Side-chain replacements in an antibody Fv against Gluconobacter TonB

The surface covered by this binder comprised one face of a helix, the start of the target chain, a short strand and neighboring loops. The target was the energy transducer TonB from Gluconobacter, possibly a single domain of it, and the binder was an antibody Fv made of VH and VL. All structures and outcomes came from computational prediction and scoring, with nothing measured at the bench.

Target sequence: MKYPKNLLLRQVQDRVSLACQVDPTGHAHGCHITDGRYMEFNQTALVFVEHAIFNPALQNGHPVKDDHYTLHINFRVK

Starting Fv: VH: QVQLVQSGAEVKKPGSSVKVSCKASGGNFSTSSISWVRQAPGQGLEWMGSIIPLLETANYAQKFQGRVTITADESTSTAYMELSSLRSEDTAVYYCARTYRNKFTHWGQGTLVTVSS VL: DIQMTQSPSSVSASVGDRVTITCRASQGVILMLNWYQQKPGKAPKLLIYAASKLQSGVPSRFSGSGSGTDFTLTISSLQPEDFATYYCQQFYRGYTFGQGTKVEIK

A model of the two together, with the target as the first chain:
């Protein structure tokens, strides 16, 4: 995942937390930042999850909506 | 409205490279996914790779890893696909397409690339 | 890579016929499968997404079903404009298209 250039130059790091709904087809909806200090990291994280495919929750072997999917994205300078 | 306009047809010799452009209008180029799909004459569709311009993240099909380079220029809203070490079996129509939620919703007009001696 | 195998390779049919095309994945893809229509000299057009959901502007005579490894596209009453080649496409891991099914006029 690309590091926002202005934050890389400043060597800023963060852990962005998101909450989403994941539909039965594995796509995220209604994603929002629950913890994140920098708008550039937050936007990068939101765009990443918009294009991501997730394993949907299963109920009795059938894919179902998961309204409380949480995830964390780390931006680290190494 | 989303439109994708590709560069013109090309004739190439084996061993050379080709770079096809795809200019997007409408929608948000930087946050969308742009994919490249080719189709050899009389054959099916073959995904080559995709890019998200804002993330500069390109993913490639395993078959093309090492031969294909996909890039994007946000200032001109243009994606590029470069295929190297061309062979006669690379003769195909090359499409760019916008991908939304992993479906190819908008397609360019296609670019015929012919590889012959 | 996930292989997508379509059956039949071609079908000869008349206007009004019910046409069924199948797509089999080499491993389970849940509901992560789309269907496209392509006419000669044109780019593909999305018909069905997520196995069974109809894309906006697509006639209701098109329907999709299936999950896991086995999927079906059905045209309930074939129209003259439906003579084309149809492709399935998985999106569970990368993208793989089936080899295509050509629907021809009898």
């Amino acid at each position: 995942m690309k590091y926002p250039k202005n934050l890389l130059l400043r060597q800023v790091q963060d852990r962005v937390s998101l909450a989403c709904q994941v539909d039965p087809t594995g796509h995220a909806h209604g994603c929002h930042i629950t913890d994140g200090r920098y708008m550039e990291f937050n936007q990068t994280a939101l765009v990443f999850v918009e294009h991501a495919i997730f394993n949907p929750a299963l109920q009795n072997g059938h894919p179902v909506k998961d309204d409380h999917y949480t995830l964390h994205i780390n931006f680290r300078v190494k | 409205q989303v439109q994708l306009v590709q560069s013109g047809a090309e004739v190439k010799k084996p061993g050379s490279s080709v770079k096809v452009s795809c200019k997007a209008s409408g929608g948000n180029f930087s946050t969308s996914s742009i994919s490249w799909v080719r189709q050899a004459p009389g054959q099916g569709l073959e995904w080559m790779g995709s890019i998200i311009p804002l993330l500069e993240t390109a993913n490639y099909a395993q078959k093309f890893q090492g031969r294909v380079t996909i890039t994007a220029d946000e200032s001109t809203s243009t994606a590029y696909m470069e295929l190297s070490s061309l062979r006669s079996e690379d003769t195909a129509v090359y499409y760019c397409a916008r991908t939304y939620r992993n479906k190819f919703t908008h397609w360019g007009q296609g670019t015929l690339v012919t590889v012959s001696s | 890579d996930i292989q997508m195998t379509q059956s039949p390779s071609s079908v000869s049919a008349s206007v009004g016929d019910r046409v069924t095309i199948t797509c089999r994945a080499s491993q389970g893809v849940i509901l992560m499968l789309n269907w496209y229509q392509q006419k000669p000299g044109k780019a593909p057009k999305l018909l069905i997404y997520a196995a069974s959901k109809l894309q906006s502007g697509v006639p209701s005579r098109f329907s999709g079903s299936g999950s896991g490894t086995d999927f079906t596209l059905t045209i309930s009453s074939l129209q003259p404009e439906d003579f084309a080649t149809y492709y399935c496409q998985q999106f569970y891991r990368g993208y793989t298209f089936g080899q295509g099914t050509k629907v021809e006029i009898k």

Residues were numbered sequentially along each chain, not by an antibody scheme. At the start, CDR-H2 lay against target helix residues Gln43, Thr44, Val47, Phe48 and His51, and VH Glu56 formed a salt bridge with target Lys2. CDR-H3 hydrogen-bonded to target His27 and Ala28, while VL rested on target Thr25, His27, Ile53, Pro56 and Pro63. Each candidate was built from, and compared with, the best design so far, called the baseline.

1. VL A50M lengthened a CDR-L2 alanine that packed on target Thr25. The candidate was far inferior by the score and was dropped. The model could not place it on the target with confidence, so its contacts were unknown. A site that fitted a methyl group may have lacked room for methionine.

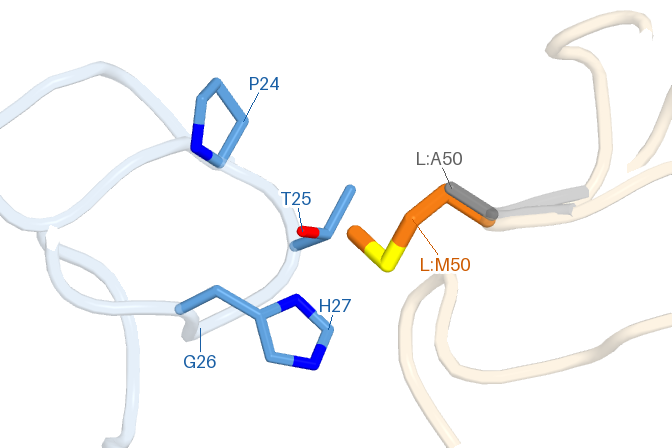
VL A50M laid onto the earlier design's pose near target Thr25 and His27, with the old side chain in gray, the new one in orange and target residues in blue. The close-ups each come from a single predicted structure, whose polar contacts are dashed; only those that persist from model to model count as bonds in the text.

2. Three CDR-H2 replacements came together: VH L54S, L55M and E56D. Leu54 had touched target Gln43 and Val47, Leu55 had covered Thr44, Val47 and Phe48, and Glu56 had paired with Lys2. The set was expected to hurt binding badly, and the baseline stood. No reliable pose emerged. Less hydrophobic cover and a shorter acidic side chain were plausible causes, but no single replacement could be blamed.

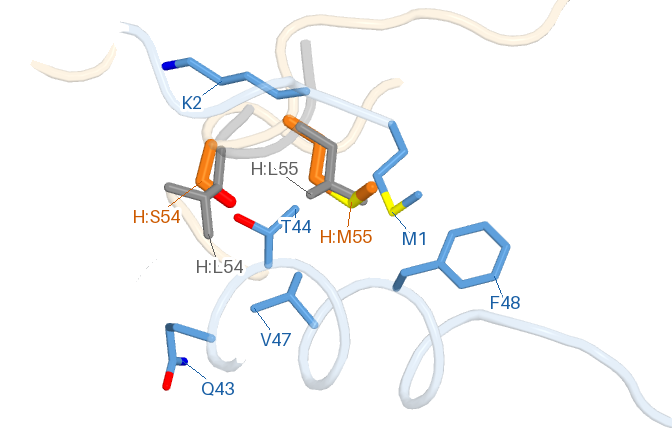
VH L54S and L55M with target Met1, Lys2, Gln43, Thr44, Val47 and Phe48.

3. VH T57Y put an aromatic ring in CDR-H2, where threonine had only grazed target Met1 and Lys2. Superior by the score, this candidate became the baseline. Tyr57 packed on target Met1 and Phe48, although VH Leu54 lost touch with Val47. The ring probably reached hydrophobic surface that threonine was too short to cover.

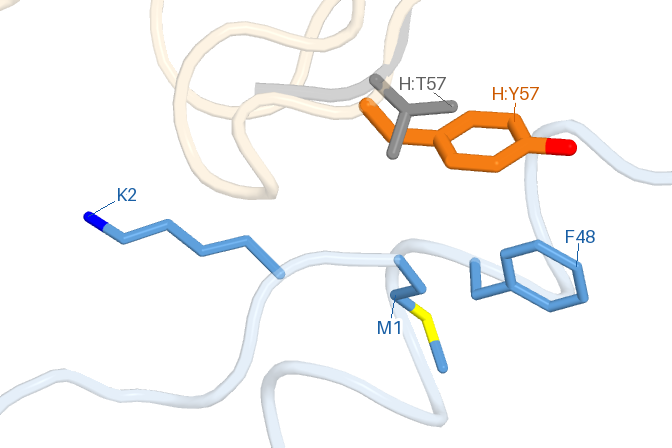
VH T57Y with target Met1, Lys2 and Phe48.

4. VL K53N removed a positive charge from a CDR-L2 position in slight contact with target Thr25. The score was essentially unchanged, and lysine stayed. Asn53 made no lasting contact with the target, suggesting that the lysine's light touch had contributed little.

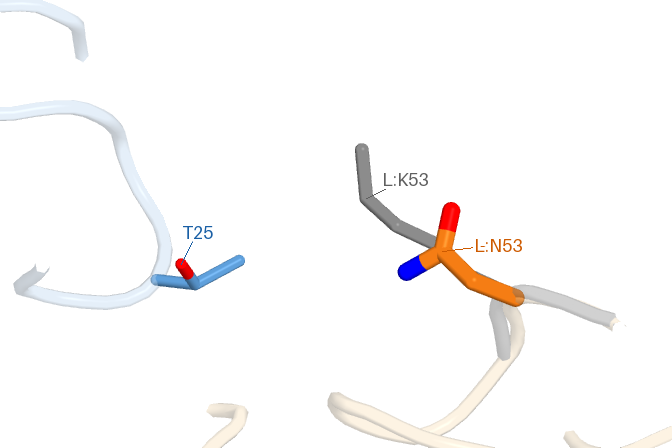
VL K53N with target Thr25.

5. VH I52V trimmed one carbon from a CDR-H2 isoleucine lying against target His51. The replacement was expected to hurt and was not kept. Valine still packed on His51 and VH Leu54 regained target Val47, but VH Tyr57 lost both Met1 and Phe48. Isoleucine's shape may have helped seat the rest of the loop.

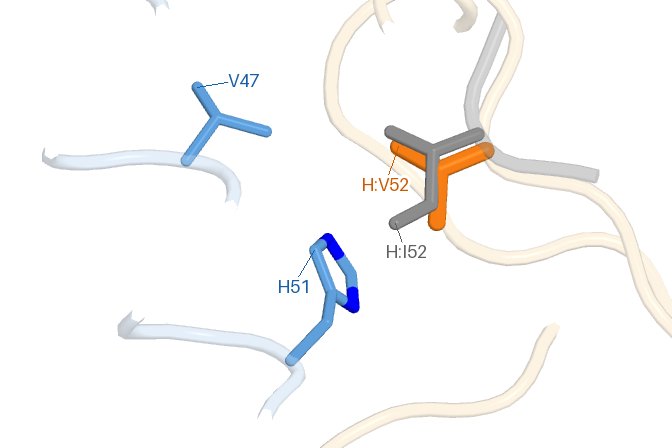
VH I52V with target Val47 and His51.

6. This candidate combined VH S33P, VH L55F and VL A50L. Ser33 in CDR-H1 had brushed target His51, and Ala50 had rested on Thr25. In the baseline, Leu55 packed on target Met1, Thr44, Val47 and Phe48 and shared a backbone hydrogen bond with Lys2. By the score the combination was much inferior, and it was discarded. Its placement on the target was too uncertain to read. Proline might have strained its loop, or either larger side chain might have crowded the interface; these effects could not be separated.

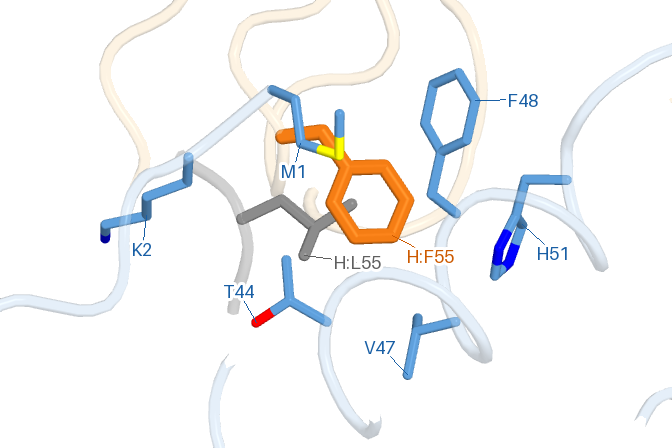
VH L55F with target Met1, Lys2, Thr44, Val47, Phe48 and His51.

7. VH L55I exchanged the leucine on target Met1, Thr44, Val47 and Phe48 for its isomer. This was expected to help, and it entered the baseline. Isoleucine kept all those partners and the backbone bond to target Lys2, while VH Thr31 lost its packing on Val47. The contacts did not explain the gain, though branching nearer the backbone may have given a closer hydrophobic fit.

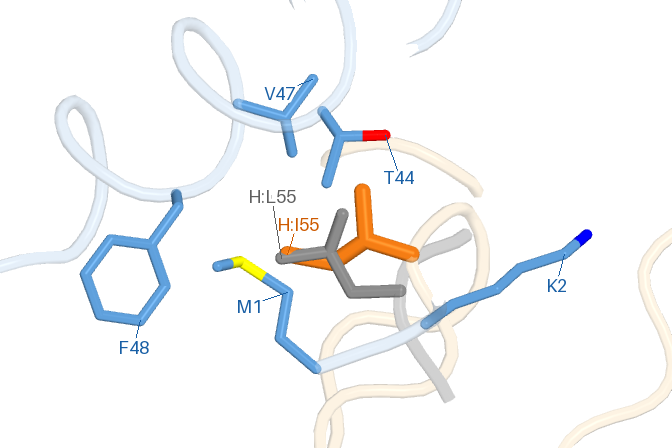
VH L55I with target Met1, Lys2, Thr44, Val47 and Phe48.

8. VL A50H placed an imidazole ring where alanine met target Thr25. The candidate proved inferior by the score, so alanine remained. His50 packed on both Thr25 and His27 of the target, but the added contact brought no advantage. Together with the methionine result, this suggested that the position suited a small side chain.

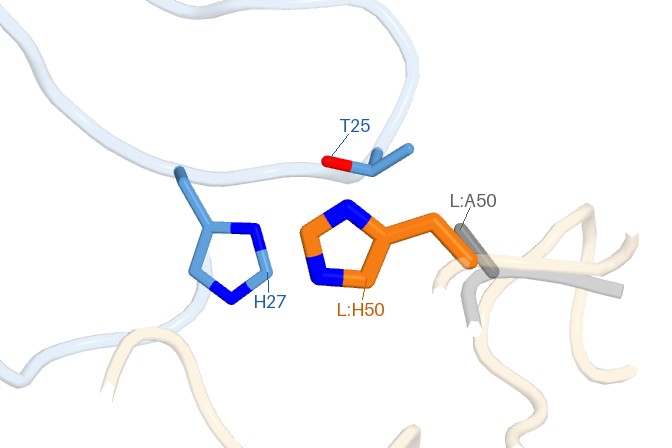
VL A50H with target Thr25 and His27.

9. VH Y100E introduced an acid into CDR-H3 in place of a tyrosine with no stable target contact. It was expected neither to help nor to hurt, and the baseline was retained. Glutamate also found no partner on the target, which probably explained why so large a chemical change mattered so little.

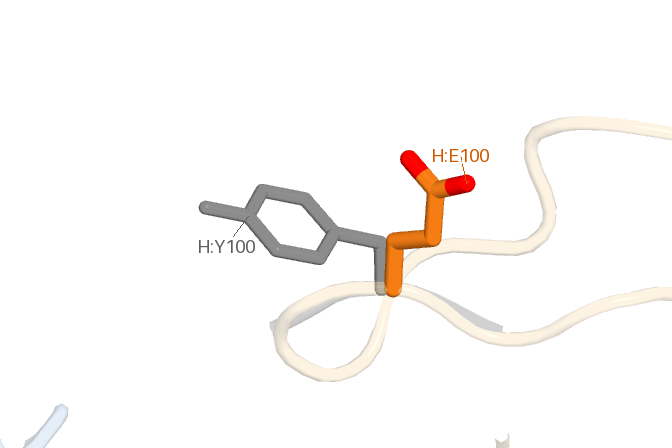
VH Y100E, with no target residue near enough to be drawn.

10. VL Y92R replaced a CDR-L3 tyrosine that only skimmed target Ile53 and Asn55. The score rated the candidate superior, and it was carried forward. Arg92 formed a hydrogen bond with target Asn55. A long, flexible donor seemed better suited to this polar loop residue than the ring had been.

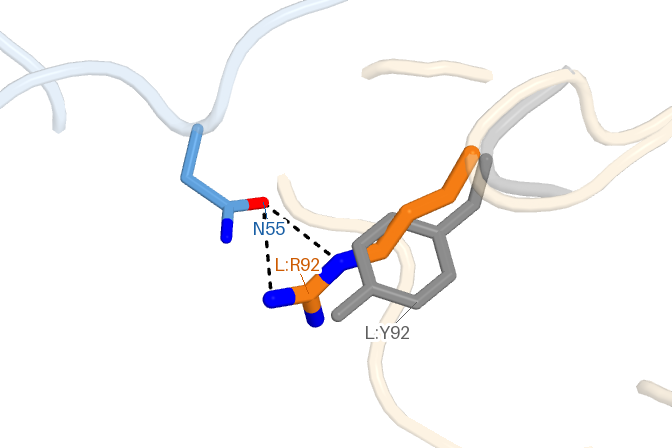
VL Y92R with target Asn55.

11. VL L31W enlarged a CDR-L1 leucine that sat against target Pro63. It was expected to hurt severely and was set aside. Tryptophan touched target Leu58 as well as Pro63, but VL Ile30 lost Pro56 and Pro63, and VL Arg92 lost its bond to Asn55. The bulky indole apparently gained its contact by displacing its neighbors from the target loop.

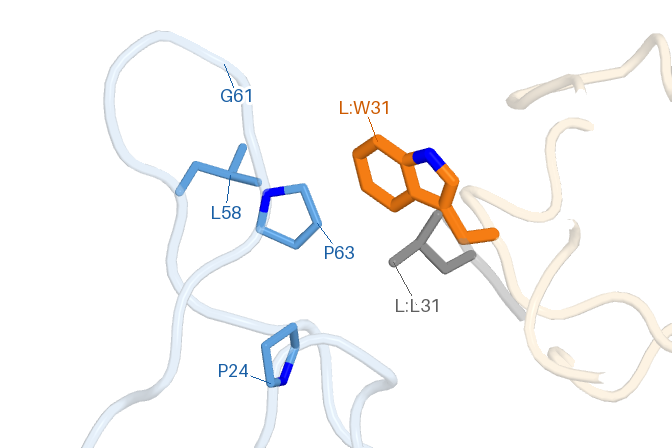
VL L31W with target Pro24, Leu58, Gly61 and Pro63.

12. VH I55T substituted a smaller, polar side chain for the isoleucine on target Thr44, Val47 and Phe48. Far inferior by the score, the candidate left the baseline intact. Thr55 had a backbone bond to target Lys2 but packed only on Thr44, and VH Tyr57 lost Met1. VH Thr31 and Leu54 picked up Val47 without rescuing the result. Threonine branches like isoleucine, so the likely deficit was in hydrophobic bulk over Val47 and Phe48.

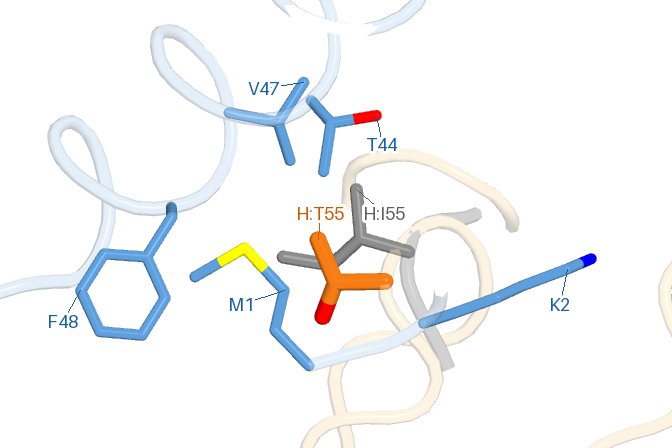
VH I55T with target Met1, Lys2, Thr44, Val47 and Phe48.

13. VL I30E put a charge in CDR-L1, where isoleucine packed on target Pro56 and Pro63. This replacement was expected to hurt and went no further. Glutamate made only faint contact with Pro56, and VL Leu31 also came off Pro63. The nonpolar proline rings presumably offered a carboxylate nothing in return for shedding water.

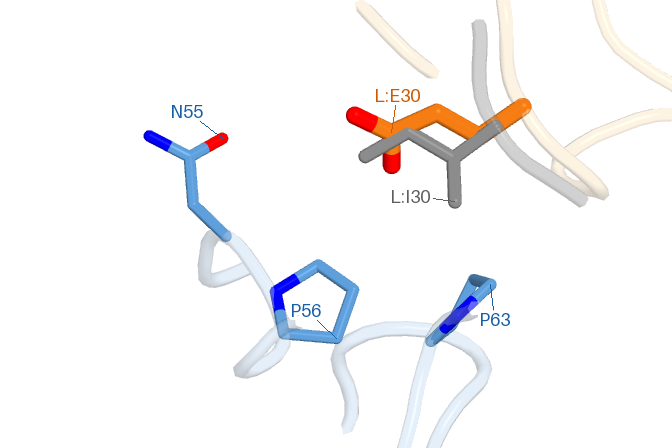
VL I30E with target Asn55, Pro56 and Pro63.

14. VH N102S, VL I30L and VL Y95F were made together. Asn102 in CDR-H3 had hydrogen-bonded to target His27, Ile30 had covered Pro56 and Pro63, and Tyr95 in CDR-L3 had no consistent target contact. The candidate was superior by the score, and all three joined the baseline. Ser102 and Leu30 preserved their predecessors' contacts, and Phe95 stayed clear of the target. VL Met32 and Phe91 moved from target Ile53 to Thr25, which VL Ala50 no longer packed on. A reseating of VL may have produced the gain, but no one replacement could be credited.

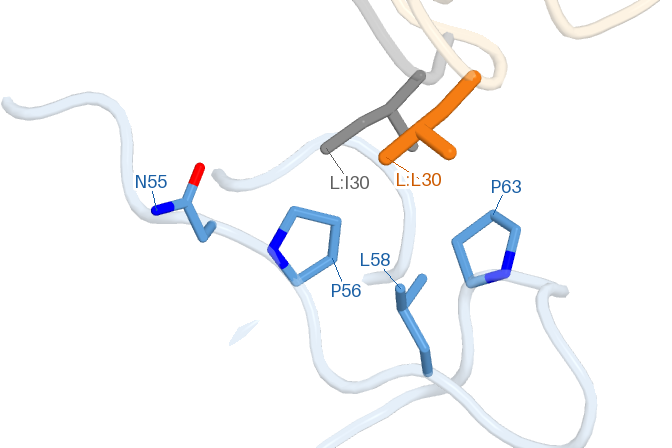
VL I30L with target Asn55, Pro56, Leu58 and Pro63.

15. VL R93K swapped one basic residue for another at a CDR-L3 position that did not regularly touch the target. The score showed no real difference, and arginine was kept. Lysine likewise stayed out of the interface, as might be expected of a conservative change at such a site.

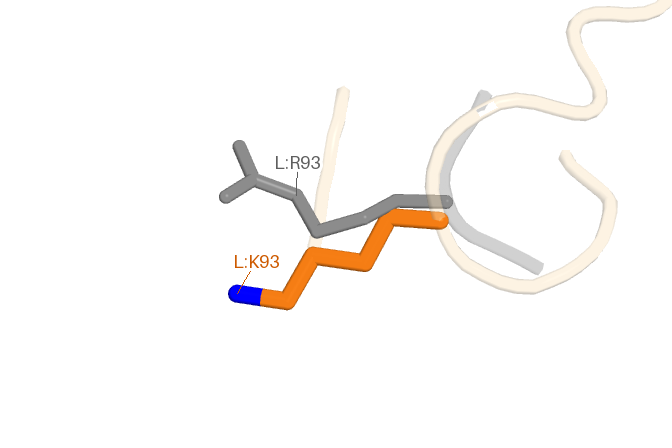
VL R93K, with no target residue within drawing range.

16. VH I52L moved the branch point of the side chain lying on target His51. It came out inferior by the score, and isoleucine stayed. Leucine still reached His51, but VH Ser33, which packed on that histidine in the baseline, no longer did. Since valine had also fallen short, the site seemed to need both isoleucine's size and its shape.

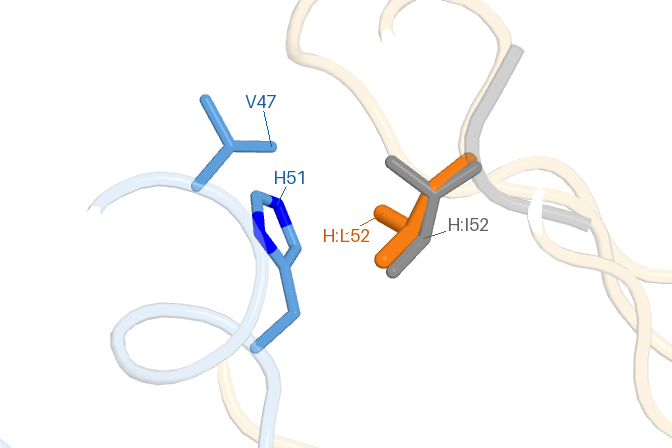
VH I52L with target Val47 and His51.

17. VH Y100E was tried on the updated baseline, where Tyr100 still lacked a steady partner on the target. The candidate scored about level and was not adopted. Glu100 again made no persistent contact, consistent with a side chain outside the interface.

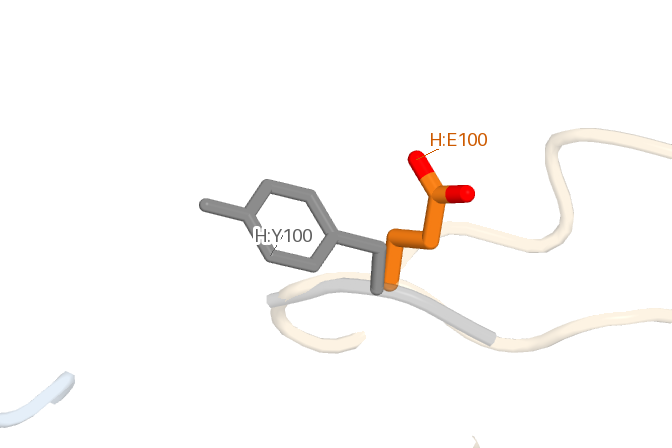
VH Y100E, shown without target residues because none was close enough.

The best design overall was candidate 14, carrying VH L55I, T57Y and N102S with VL I30L, Y92R and Y95F. It was far superior to the start by the score, and its interface was predicted with confidence.

Final Fv: VH: QVQLVQSGAEVKKPGSSVKVSCKASGGNFSTSSISWVRQAPGQGLEWMGSIIPLIEYANYAQKFQGRVTITADESTSTAYMELSSLRSEDTAVYYCARTYRSKFTHWGQGTLVTVSS VL: DIQMTQSPSSVSASVGDRVTITCRASQGVLLMLNWYQQKPGKAPKLLIYAASKLQSGVPSRFSGSGSGTDFTLTISSLQPEDFATYYCQQFRRGFTFGQGTKVEIK

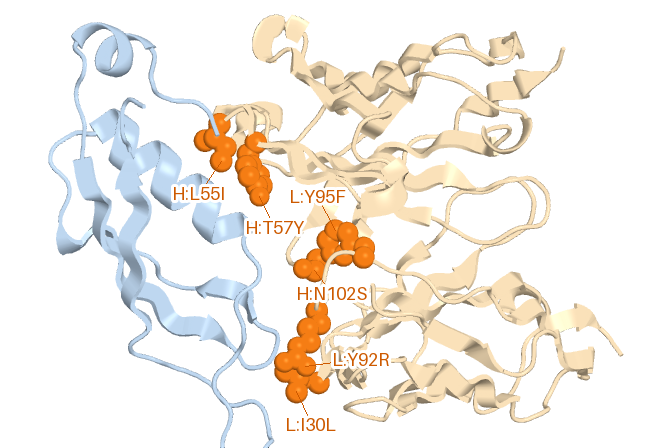
The whole final complex, with the target in pale blue, the binder in pale orange and side chains that differ from the start as orange spheres.

The predictions favored close hydrophobic cover of the target helix by CDR-H2. That meant isoleucine at VH 55 over Thr44, Val47 and Phe48, tyrosine at VH 57 against Met1 and Phe48, and isoleucine at VH 52 on His51. The final model also held polar anchors that were never tested alone. VH Glu56 paired with target Lys2, VH Arg101 bonded to His27 and Ala28 and formed a salt bridge with Glu50, and VH Ser102 bonded to His27.

On the VL side, the predictions favored medium aliphatic residues at positions 30 and 31 against target Pro56 and Pro63, with VL Met32 and Phe91 lying on target Thr25. Arginine was preferred to tyrosine at VL 92, although its bond to target Asn55 was not among the final model's contacts. VH 100, VL 53 and VL 93 were indifferent to the replacements tried. The predictions argued against a small polar residue at VH 55, valine or leucine at VH 52, an acid at VL 30, and extra bulk at VL 31 or VL 50, even where that bulk touched more of the target.